# Reading the interface between a helical minibinder and GABARAP

Target, gamma-aminobutyric acid receptor-associated protein (GABARAP): MKWAYKDENPFERRLAEGKKIRNKYPDRIPVIVEKHPTSRLKDLDKKKYLVPSDLTVGQFYFLIRKRIQLRPEESLFFFVNNVIPQTMTTMGQLYRDHFEEDLFLYIAYNDESVYGS

Starting binder, 74 residues: MDKMDRLMFGNNVEFRKEIYKVMDDFWEKYGKLFEKKLNGEPMTEEEFKRFVSGIAEMEERMDKIVEKYEALNQ

Predicted structure:
Amino acid sequence: MKWAYKDENPFERRLAEGKKIRNKYPDRIPVIVEKHPTSRLKDLDKKKYLVPSDLTVGQFYFLIRKRIQLRPEESLFFFVNNVIPQTMTTMGQLYRDHFEEDLFLYIAYNDESVYGS
Amino acid sequence: MDKMDRLMFGNNVEFRKEIYKVMDDFWEKYGKLFEKKLNGEPMTEEEFKRFVSGIAEMEERMDKIVEKYEALNQ
């Protein structure tokens, strides 16, 4: 996955921002959300989200569906490190297991359930 | 600009509780169907209609909650 957020922001800047967020908002998770390059879904105009630690993947699923204005019949899947997380997993759990060196959690979305296809 | 984002990521605990309840209700009902899709098992036509109808209902409930809290902020 090639992340636009990483291309637009050097590592030191991302790390400084991540540290600031984690210090100022310890109960919030800094998340980068981007469309998978092969997806036909709408791009998000905003990539960076501060979400509650107890927010589940299933809850976040519907927040993103709303933001990209999906119709009910349109599919959406999340990928974290090329794996689809379970809907009951919290953002806090995902962050603990998958945060990157810049202190952000990266989530890709796609209209297909197979990453990279 | 996005009403949902302003309300979800602000300080309104009561709004978030109402929204989470609606979302959690959906996953209690339809989580197993969604897991079939993730595991590569196709939904039947009837299962797909149920899932789609459930999403539509849930989104209508969320829209009403958003409208309620936006009116309170006016």
């Amino acid at each position: 996955m090639k992340w636009a957020y990483k291309d637009e922001n050097p590592f030191e800047r991302r790390l400084a921002e991540g540290k600031k967020i984690r210090n100022k908002y310890p109960d919030r998770i800094p998340v980068i959300v981007e469309k998978h390059p092969t997806s036909r879904l709408k791009d998000l105009d905003k990539k960076k989200y501060l979400v509650p630690s107890d927010l589940t993947v299933g809850q976040f699923y519907f927040l993103i569906r709303k933001r990209i204005q999906l119709r009910p019949e349109e599919s959406l899947f999340f990928f974290v490190n090329n794996v689809i997380p379970q809907t009951m997993t919290t953002m806090g759990q995902l962050y603990r297991d998958h945060f990157e060196e810049d202190l952000f959690l990266y989530i890709a979305y796609n209209d297909e359930s197979v990453y990279g296809s | 600009m996005d009403k949902m984002d302003r309300l979800m990521f602000g300080n309104n605990v009561e709004f978030r509780k109402e929204i989470y309840k609606v979302m959690d209700d959906f996953w209690e009902k339809y989580g197993k169907l969604f897991e079939k899709k993730l595991n590569g098992e196709p939904m039947t036509e009837e299962e797909f209609k149920r899932f789609v109808s459930g999403i539509a209902e849930m989104e209508e409930r969320m829209d009403k909650i958003v409208e309620k809290y936006e009116a309170l902020n006016q």

The site centered on a target helix running from Gly58 to Arg67, which offered hydrophobic Phe62 and Leu63 beside basic Arg65, Lys66 and Arg67. On one side lay strands carrying Arg28 and Lys48 to Pro52; on the other lay the Pro72 loop, Phe77 and Thr87. The binder met this surface with three helices.

All structures and binding outcomes here came from a prediction model, and none was measured. Each step changed binder residues in the best design so far and was judged against that design.

## Helices 1 and 2 along the target's central helix

Step 1 was Arg16Lys, in helix 2, where the arginine sat near a like charge, target Arg28. The change was predicted to boost binding and was kept. Lys16 still lay near Arg28, so the contacts did not explain the gain, though the smaller charged group may have been easier to accommodate.

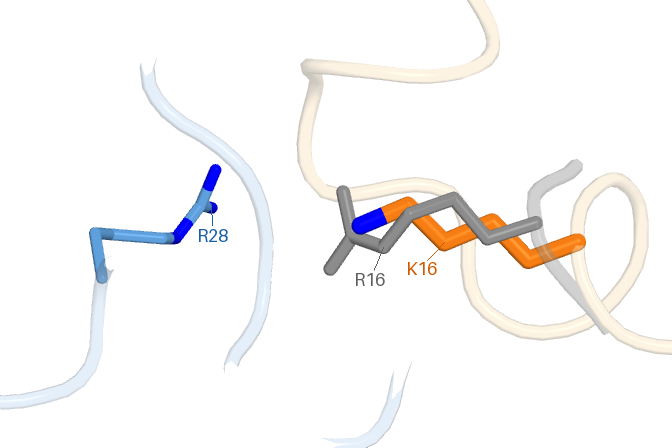
Arg16Lys beside target Arg28, with the old side chain gray, the new one orange and target residues blue. These views use one predicted model apiece and draw its polar contacts as dashes; the text follows the consensus of the predictions, so the two can differ.

Step 2 was Met8Trp + Trp27Met. Met8, in helix 1, rested on target Leu63; Trp27, in helix 2, lay against target Gly58, Tyr61, Phe62 and Thr87 and hydrogen-bonded to the Gly58 backbone. The modeled binder held the target far less firmly, and the pair was dropped. No reliable pose emerged. Crowding at position 8 or loss of the broad ring at 27 could have been responsible.

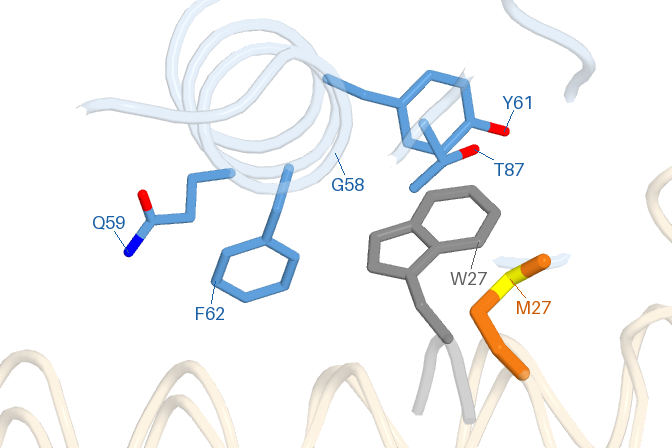
Trp27Met with target Gly58, Gln59, Tyr61, Phe62 and Thr87.

Step 3 was Asp5Gln + Lys16Arg. Asp5, in helix 1, formed a salt bridge with target Arg67, and Lys16 lay near target Arg28. The predicted verdict was a severely impaired binder, which was discarded. Its placement on the target was uncertain. Since Arg16 merely restored the starting residue, the size of the drop suggested that losing the charge at position 5 mattered.

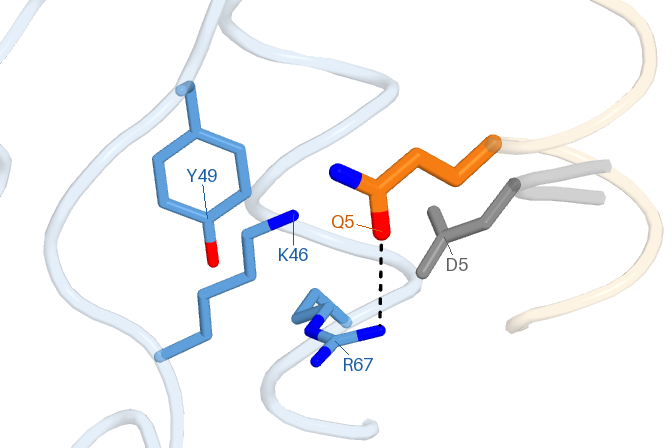
Asp5Gln with target Lys46, Tyr49 and Arg67.

Step 4 was Tyr20Phe + Asp24Thr, both in helix 2. Tyr20 leaned on target Leu55 and Gln59, and Asp24 hydrogen-bonded to Gln59. The model expected binding to fall steeply, so neither was kept. Again it found no dependable pose. Removing a hydroxyl and a carboxylate together may have left this polar patch poorly matched.

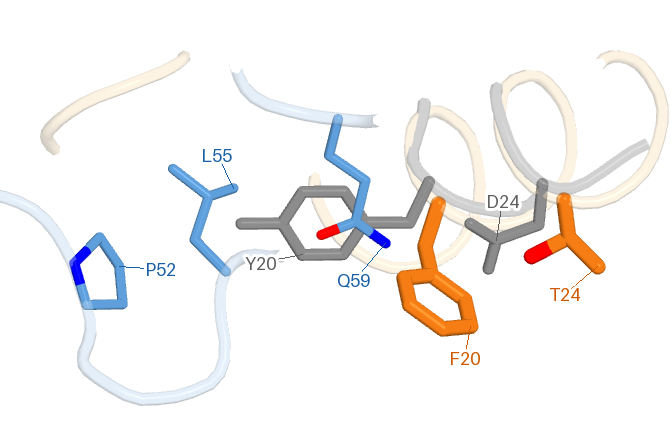
Tyr20Phe + Asp24Thr laid onto the earlier design's pose, with target Pro52, Leu55 and Gln59.

Step 5 was Lys21Gly, at a helix 2 position with no steady target contact. When it was modeled, the complex was essentially unaffected, and Lys21 stayed. Glycine made no contact either; its usual cost to helix stability did not show in the outcome.

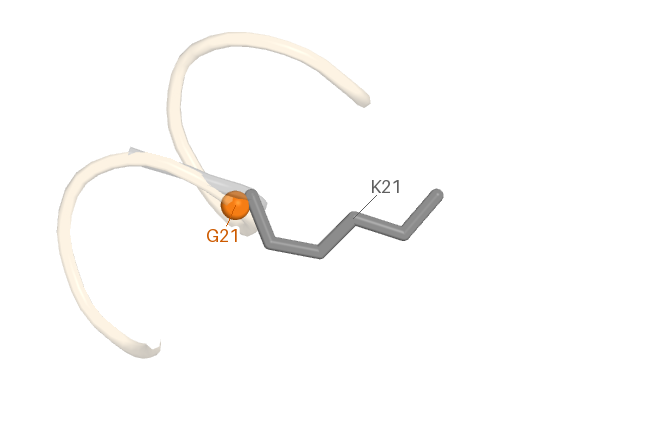
Lys21Gly, with no target residue close enough to draw.

## Helix 1 and the target's strands

Step 6 was Lys3Val + Phe9Tyr, both in helix 1. Lys3 had no lasting contact, and Phe9 only grazed target Arg28 and Leu50. Predicted affinity improved greatly, and both changes were carried forward.

Val3 now lay against target Leu63 and Lys66, while Tyr9 hydrogen-bonded to the backbone of target Lys48. The pose shifted: binder Asp2 gained a salt bridge to Arg67, and binder Met4 reached Tyr49 and Phe60. Binder Tyr20 left Gln59, and Trp27 lost its Gly58 hydrogen bond and Tyr61 contact. Replacing a positive charge near a basic surface and adding a hydrogen-bonding hydroxyl were both plausible benefits, but their shares could not be separated.

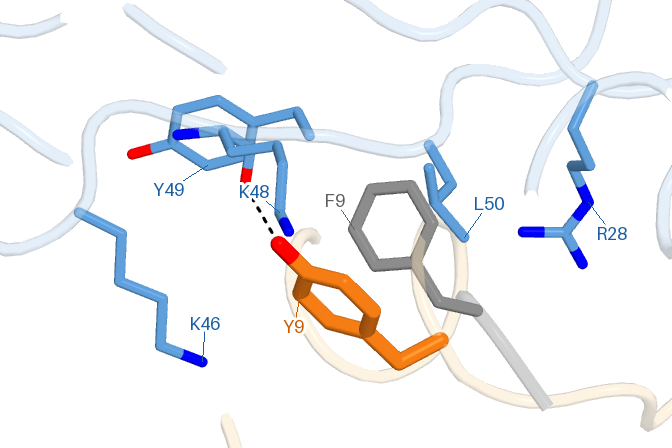
Phe9Tyr, with the old binder laid onto the new pose, among target Arg28, Lys46, Lys48, Tyr49 and Leu50.

Step 7 was Met8Phe + Val52Ala. Met8 now touched target Leu50, Val51, Pro52 and Phe60, with a backbone hydrogen bond to Arg28; Val52, in helix 3, rested on target Pro72. The pair appeared to boost binding in the prediction and entered the best design so far.

Phe8 kept the methionine's contacts and added target Tyr49, Leu55 and Leu63, while Ala52 still met Pro72. Binder Tyr9 gained packing and a backbone hydrogen bond at Leu50, although a few contacts elsewhere lapsed. The ring probably filled the hydrophobic pocket better, but alanine, a good helix former, may also have contributed.

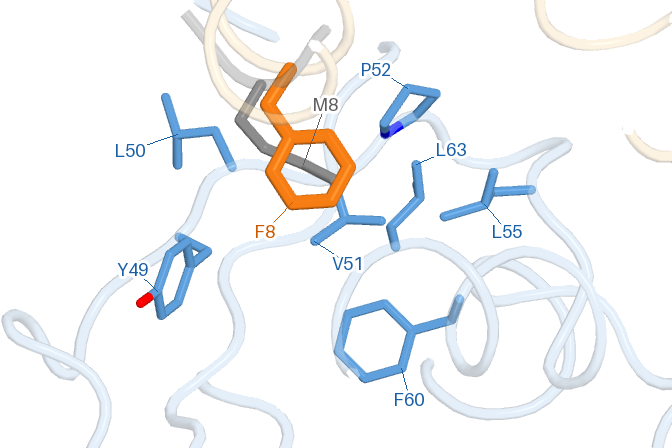
Met8Phe with target Tyr49, Leu50, Val51, Pro52, Leu55, Phe60 and Leu63.

## The binder's N terminus and the flanking contacts

Step 8 was Asp2Ala + Lys37His. Asp2, just before helix 1, lay against target Arg67 in a salt bridge; Lys37, in helix 2, hydrogen-bonded to the backbone of target Pro72 and Glu74. With these changes the binder was predicted to hold less firmly, and they were dropped. Ala2 lost contact, His37 only rested on target Ser75, and the bridge from binder Glu59 to target Arg65 disappeared. Neither shorter side chain apparently could replace the original polar interactions.

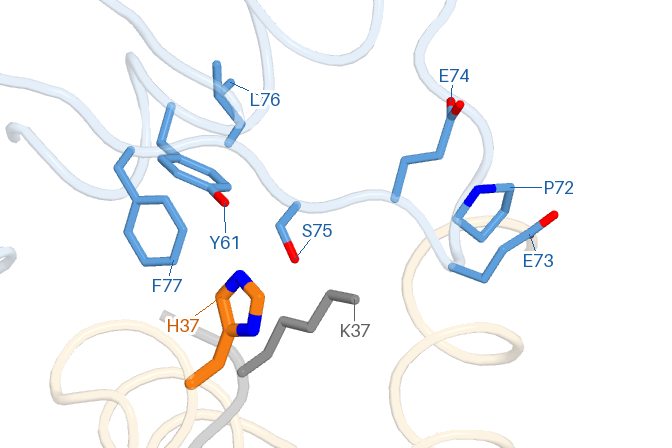
Lys37His with the target loop from Pro72 to Leu76, plus Tyr61 and Phe77.

Step 9 was Glu60Asp, at a helix 3 position without a steady target partner. The model judged the binder equivalent, and Glu60 remained. Asp60 kept the charge and likewise touched nothing consistently. A hydrogen bond from binder Glu35 to target Thr87 vanished at no evident cost.

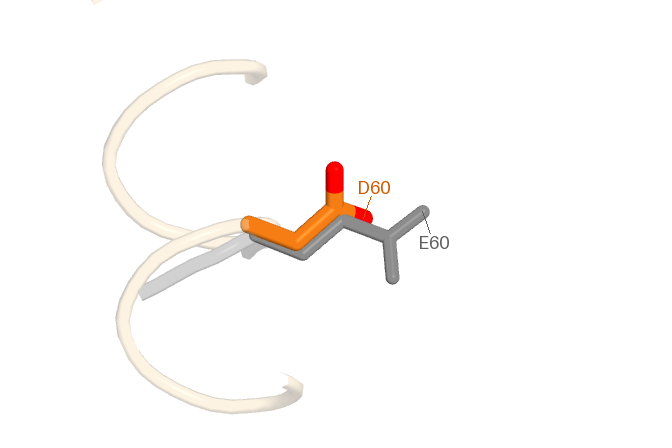
Glu60Asp, with no target residue within drawing range.

Step 10 was Asp2Leu + Val3Leu. Asp2 paired with target Arg67, and Val3 sat on target Leu63 and Lys66. Binding was expected to fall, and the pair was set aside. Leu3 kept the valine's partners, but Leu2 hardly reached Arg67. Binder Asp5 also lost its bridge to that arginine, and Met4 left target Ile64. Leaving Arg67 without either acid was a likely cost.

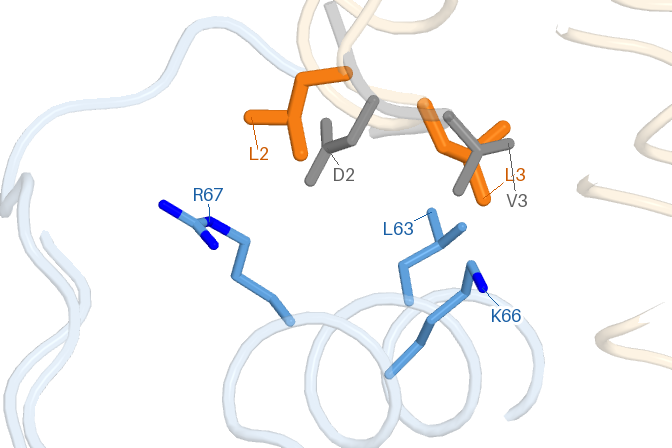
Asp2Leu + Val3Leu with target Leu63, Lys66 and Arg67.

Step 11 was Asp2Met + Leu38Val, replacing the same partner of target Arg67 and a helix 2 leucine that touched target Tyr61. The modeled complex was strongly destabilized, and neither change survived. Met2 lay along Arg67 without a salt bridge, and Val38 still touched Tyr61. The lost charge pair and valine's poorer fit to a helix might both have counted.

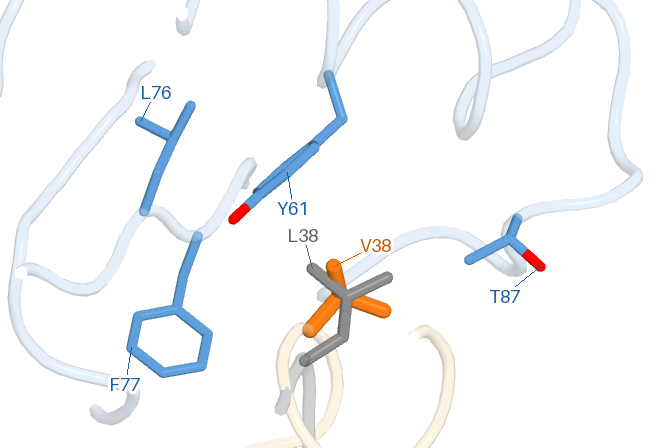
Leu38Val with target Tyr61, Leu76, Phe77 and Thr87.

Step 12 was Asp2Leu + Met58Gln. Besides the acid facing target Arg67, this replaced a helix 3 methionine resting on target Phe62. Predicted affinity was greatly reduced, and the variant was rejected. Leu2 and Gln58 touched the same partners, but position 2 no longer formed a salt bridge, and binder Glu59 lost its bridge to Arg65. The drop exceeded that in step 10, which shared Leu2, hinting that a polar amide suited Phe62 poorly.

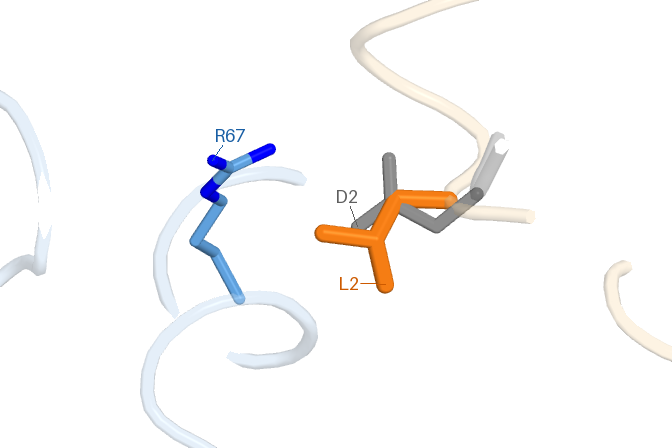
Asp2Leu beside target Arg67.

## The hydrophobic pocket and the faces of helices 2 and 3

Step 13 was Phe8His + Lys16Arg. Phe8 filled the pocket between the target's strand and helix, and Lys16, in the current pose, formed a salt bridge with target Asp54. The prediction showed badly compromised binding, so both originals stayed.

His8 retained only target Tyr49 and Leu50, hydrogen-bonding to the latter's backbone, while binder Tyr9 lost its hold on Leu50. Arg16 traded Asp54 for contact with target Pro52, near the like charge of Arg28. New polar contacts elsewhere did not compensate. A polar ring probably suited the pocket poorly, and arginine had already been the less favored residue at 16.

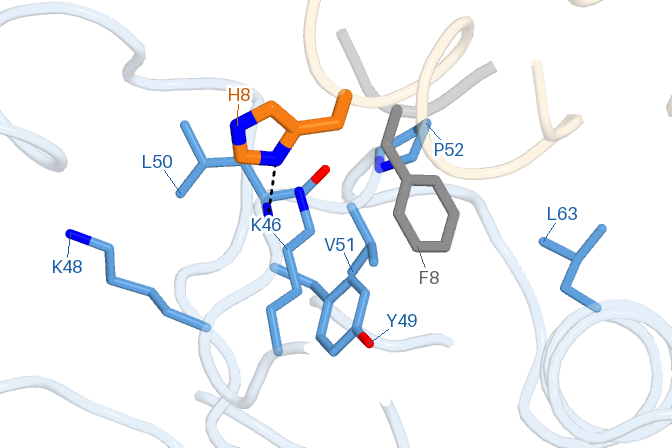
Phe8His with target Lys46, Lys48, Tyr49, Leu50, Val51, Pro52 and Leu63.

Step 14 was Leu38Phe, where the leucine touched target Tyr61. The modeled binder held the target about as firmly, and Leu38 was retained. Phe38 added target Val57, Ile84 and Thr87, but binder Met23 left Leu63 and Asp24 lost its hydrogen bond to Gln59. Gains in one place may have been offset in another.

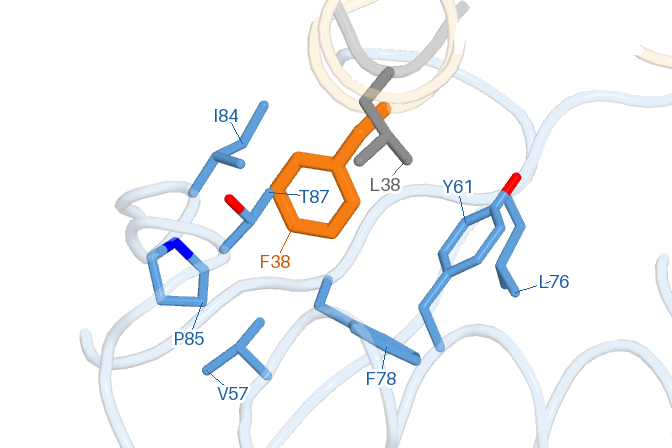
Leu38Phe with target Val57, Tyr61, Ile84, Thr87 and their neighbors.

Step 15 was Glu59Val, in helix 3. The glutamate formed a salt bridge with target Arg65 and lay against Lys66. The predicted result was a much poorer binder, and it was discarded. Val59 only brushed Lys66. Binder Phe34 and Leu38 gained packing, while contacts slipped at binder Asp2, Phe8 and Gly10. This single change suggested that the basic patch favored an acid over a short, branched hydrophobe.

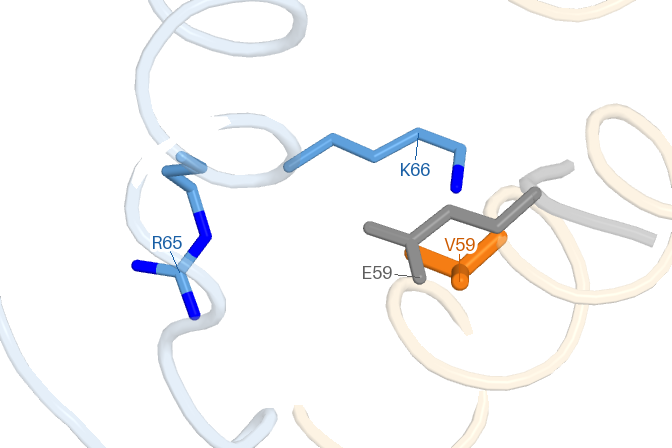
Glu59Val with target Arg65 and Lys66.

Step 16 was Tyr20His + Glu59Ala. Tyr20 now rested on target Asp54 and Leu55 and hydrogen-bonded to Asp54; Glu59 bridged to target Arg65. The model expected binding to fall, and the pair was not adopted. His20 made no steady contact, Ala59 barely reached target Phe62 and Lys66, and binder Phe8 lost Tyr49 and Leu50. The decline was milder than with Val59, so valine's branching may have added to the cost of losing the charge.

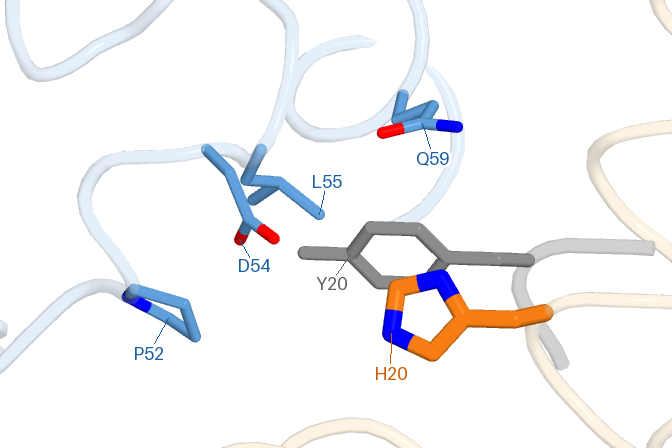
Tyr20His with target Pro52, Asp54, Leu55 and Gln59.

## The edges of the interface

Step 17 was Phe26Tyr, at a helix 2 ring lying on target Phe62. The modeled complex was about as stable as before, and Phe26 stayed. Tyr26 preserved the contact, and binder Phe51 picked up target Pro72. The added hydroxyl apparently found no useful partner.

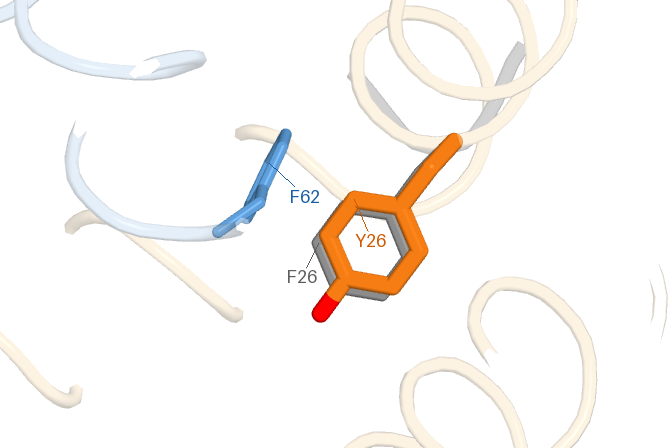
Phe26Tyr beside target Phe62.

Step 18 was Glu35Leu + Gly40Phe. Glu35, in helix 2, hydrogen-bonded to target Thr87, and Gly40, in the following loop, skimmed target Phe77. Predicted affinity was essentially unchanged, and neither change was kept. Leu35 scarcely touched Thr87, while Phe40 settled on target Phe77 and Ser113. Either the effects canceled or this edge mattered little.

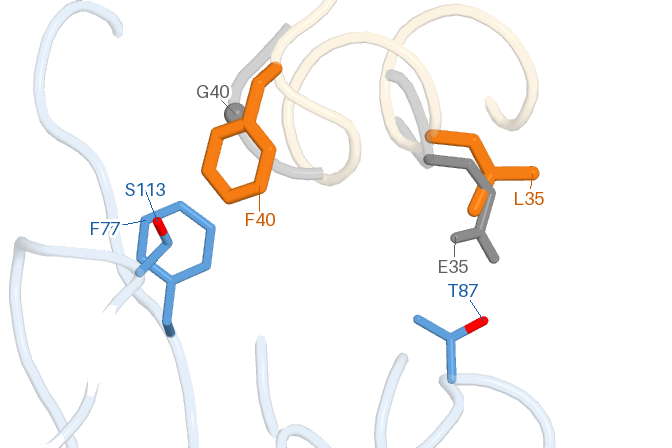
Glu35Leu + Gly40Phe with target Phe77, Thr87 and Ser113.

Step 19 was Asp5Glu, lengthening the helix 1 acid paired with target Arg67. It appeared neutral in the prediction, so Asp5 remained. Glu5 bridged to both target Lys46 and Arg67. The extra bridge may have been worth little because exposed charges are already well solvated.

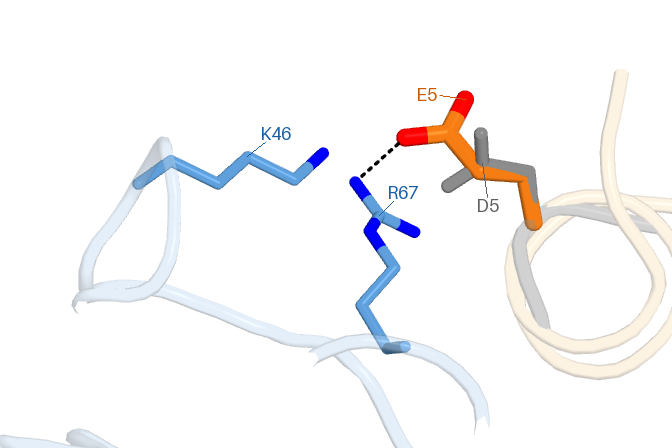
Asp5Glu with target Lys46 and Arg67.

## What the target favored

The best design overall came from step 7 and carried Lys3Val + Met8Phe + Phe9Tyr + Arg16Lys + Val52Ala. It was predicted to bind far better than the start, with a confidently modeled interface.

Final sequence: MDVMDRLFYGNNVEFKKEIYKVMDDFWEKYGKLFEKKLNGEPMTEEEFKRFASGIAEMEERMDKIVEKYEALNQ

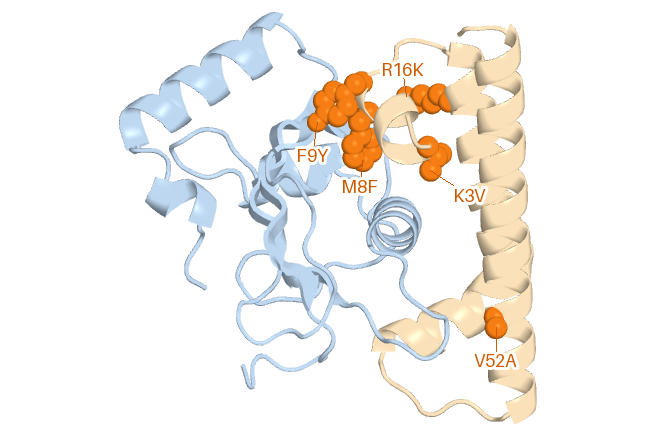
The whole final complex, with the target pale blue, the binder pale orange and side chains that differ from the start as orange spheres.

The predictions favored a hydrophobic anchor on helix 1: phenylalanine at binder position 8 in the pocket lined by target Tyr49, Val51, Leu55, Phe60 and Leu63, supported by Val3, Met4 and Leu7. Beside it, binder Tyr9 hydrogen-bonded to target Lys46 and the Leu50 backbone. Target Phe62 was covered by the binder's nonpolar Met23, Phe26, Phe34 and Met58.

Around this core, the model preferred complementary polar groups. Binder acids at 2 and 5 faced target Arg67, with either acid tolerated at 5, and Glu59 faced Arg65. Binder Lys16 and Tyr20 engaged target Asp54, while Lys37 reached the backbone of the Pro72 loop.

The predictions argued against neutralizing those acids and against arginine at 16. Variants with tryptophan or histidine at 8, or glutamine at 58, also fared badly, although these residues, like every replacement of Asp2, were tested only alongside another change. Larger rings at 38 and 40 added contacts without improving predicted binding.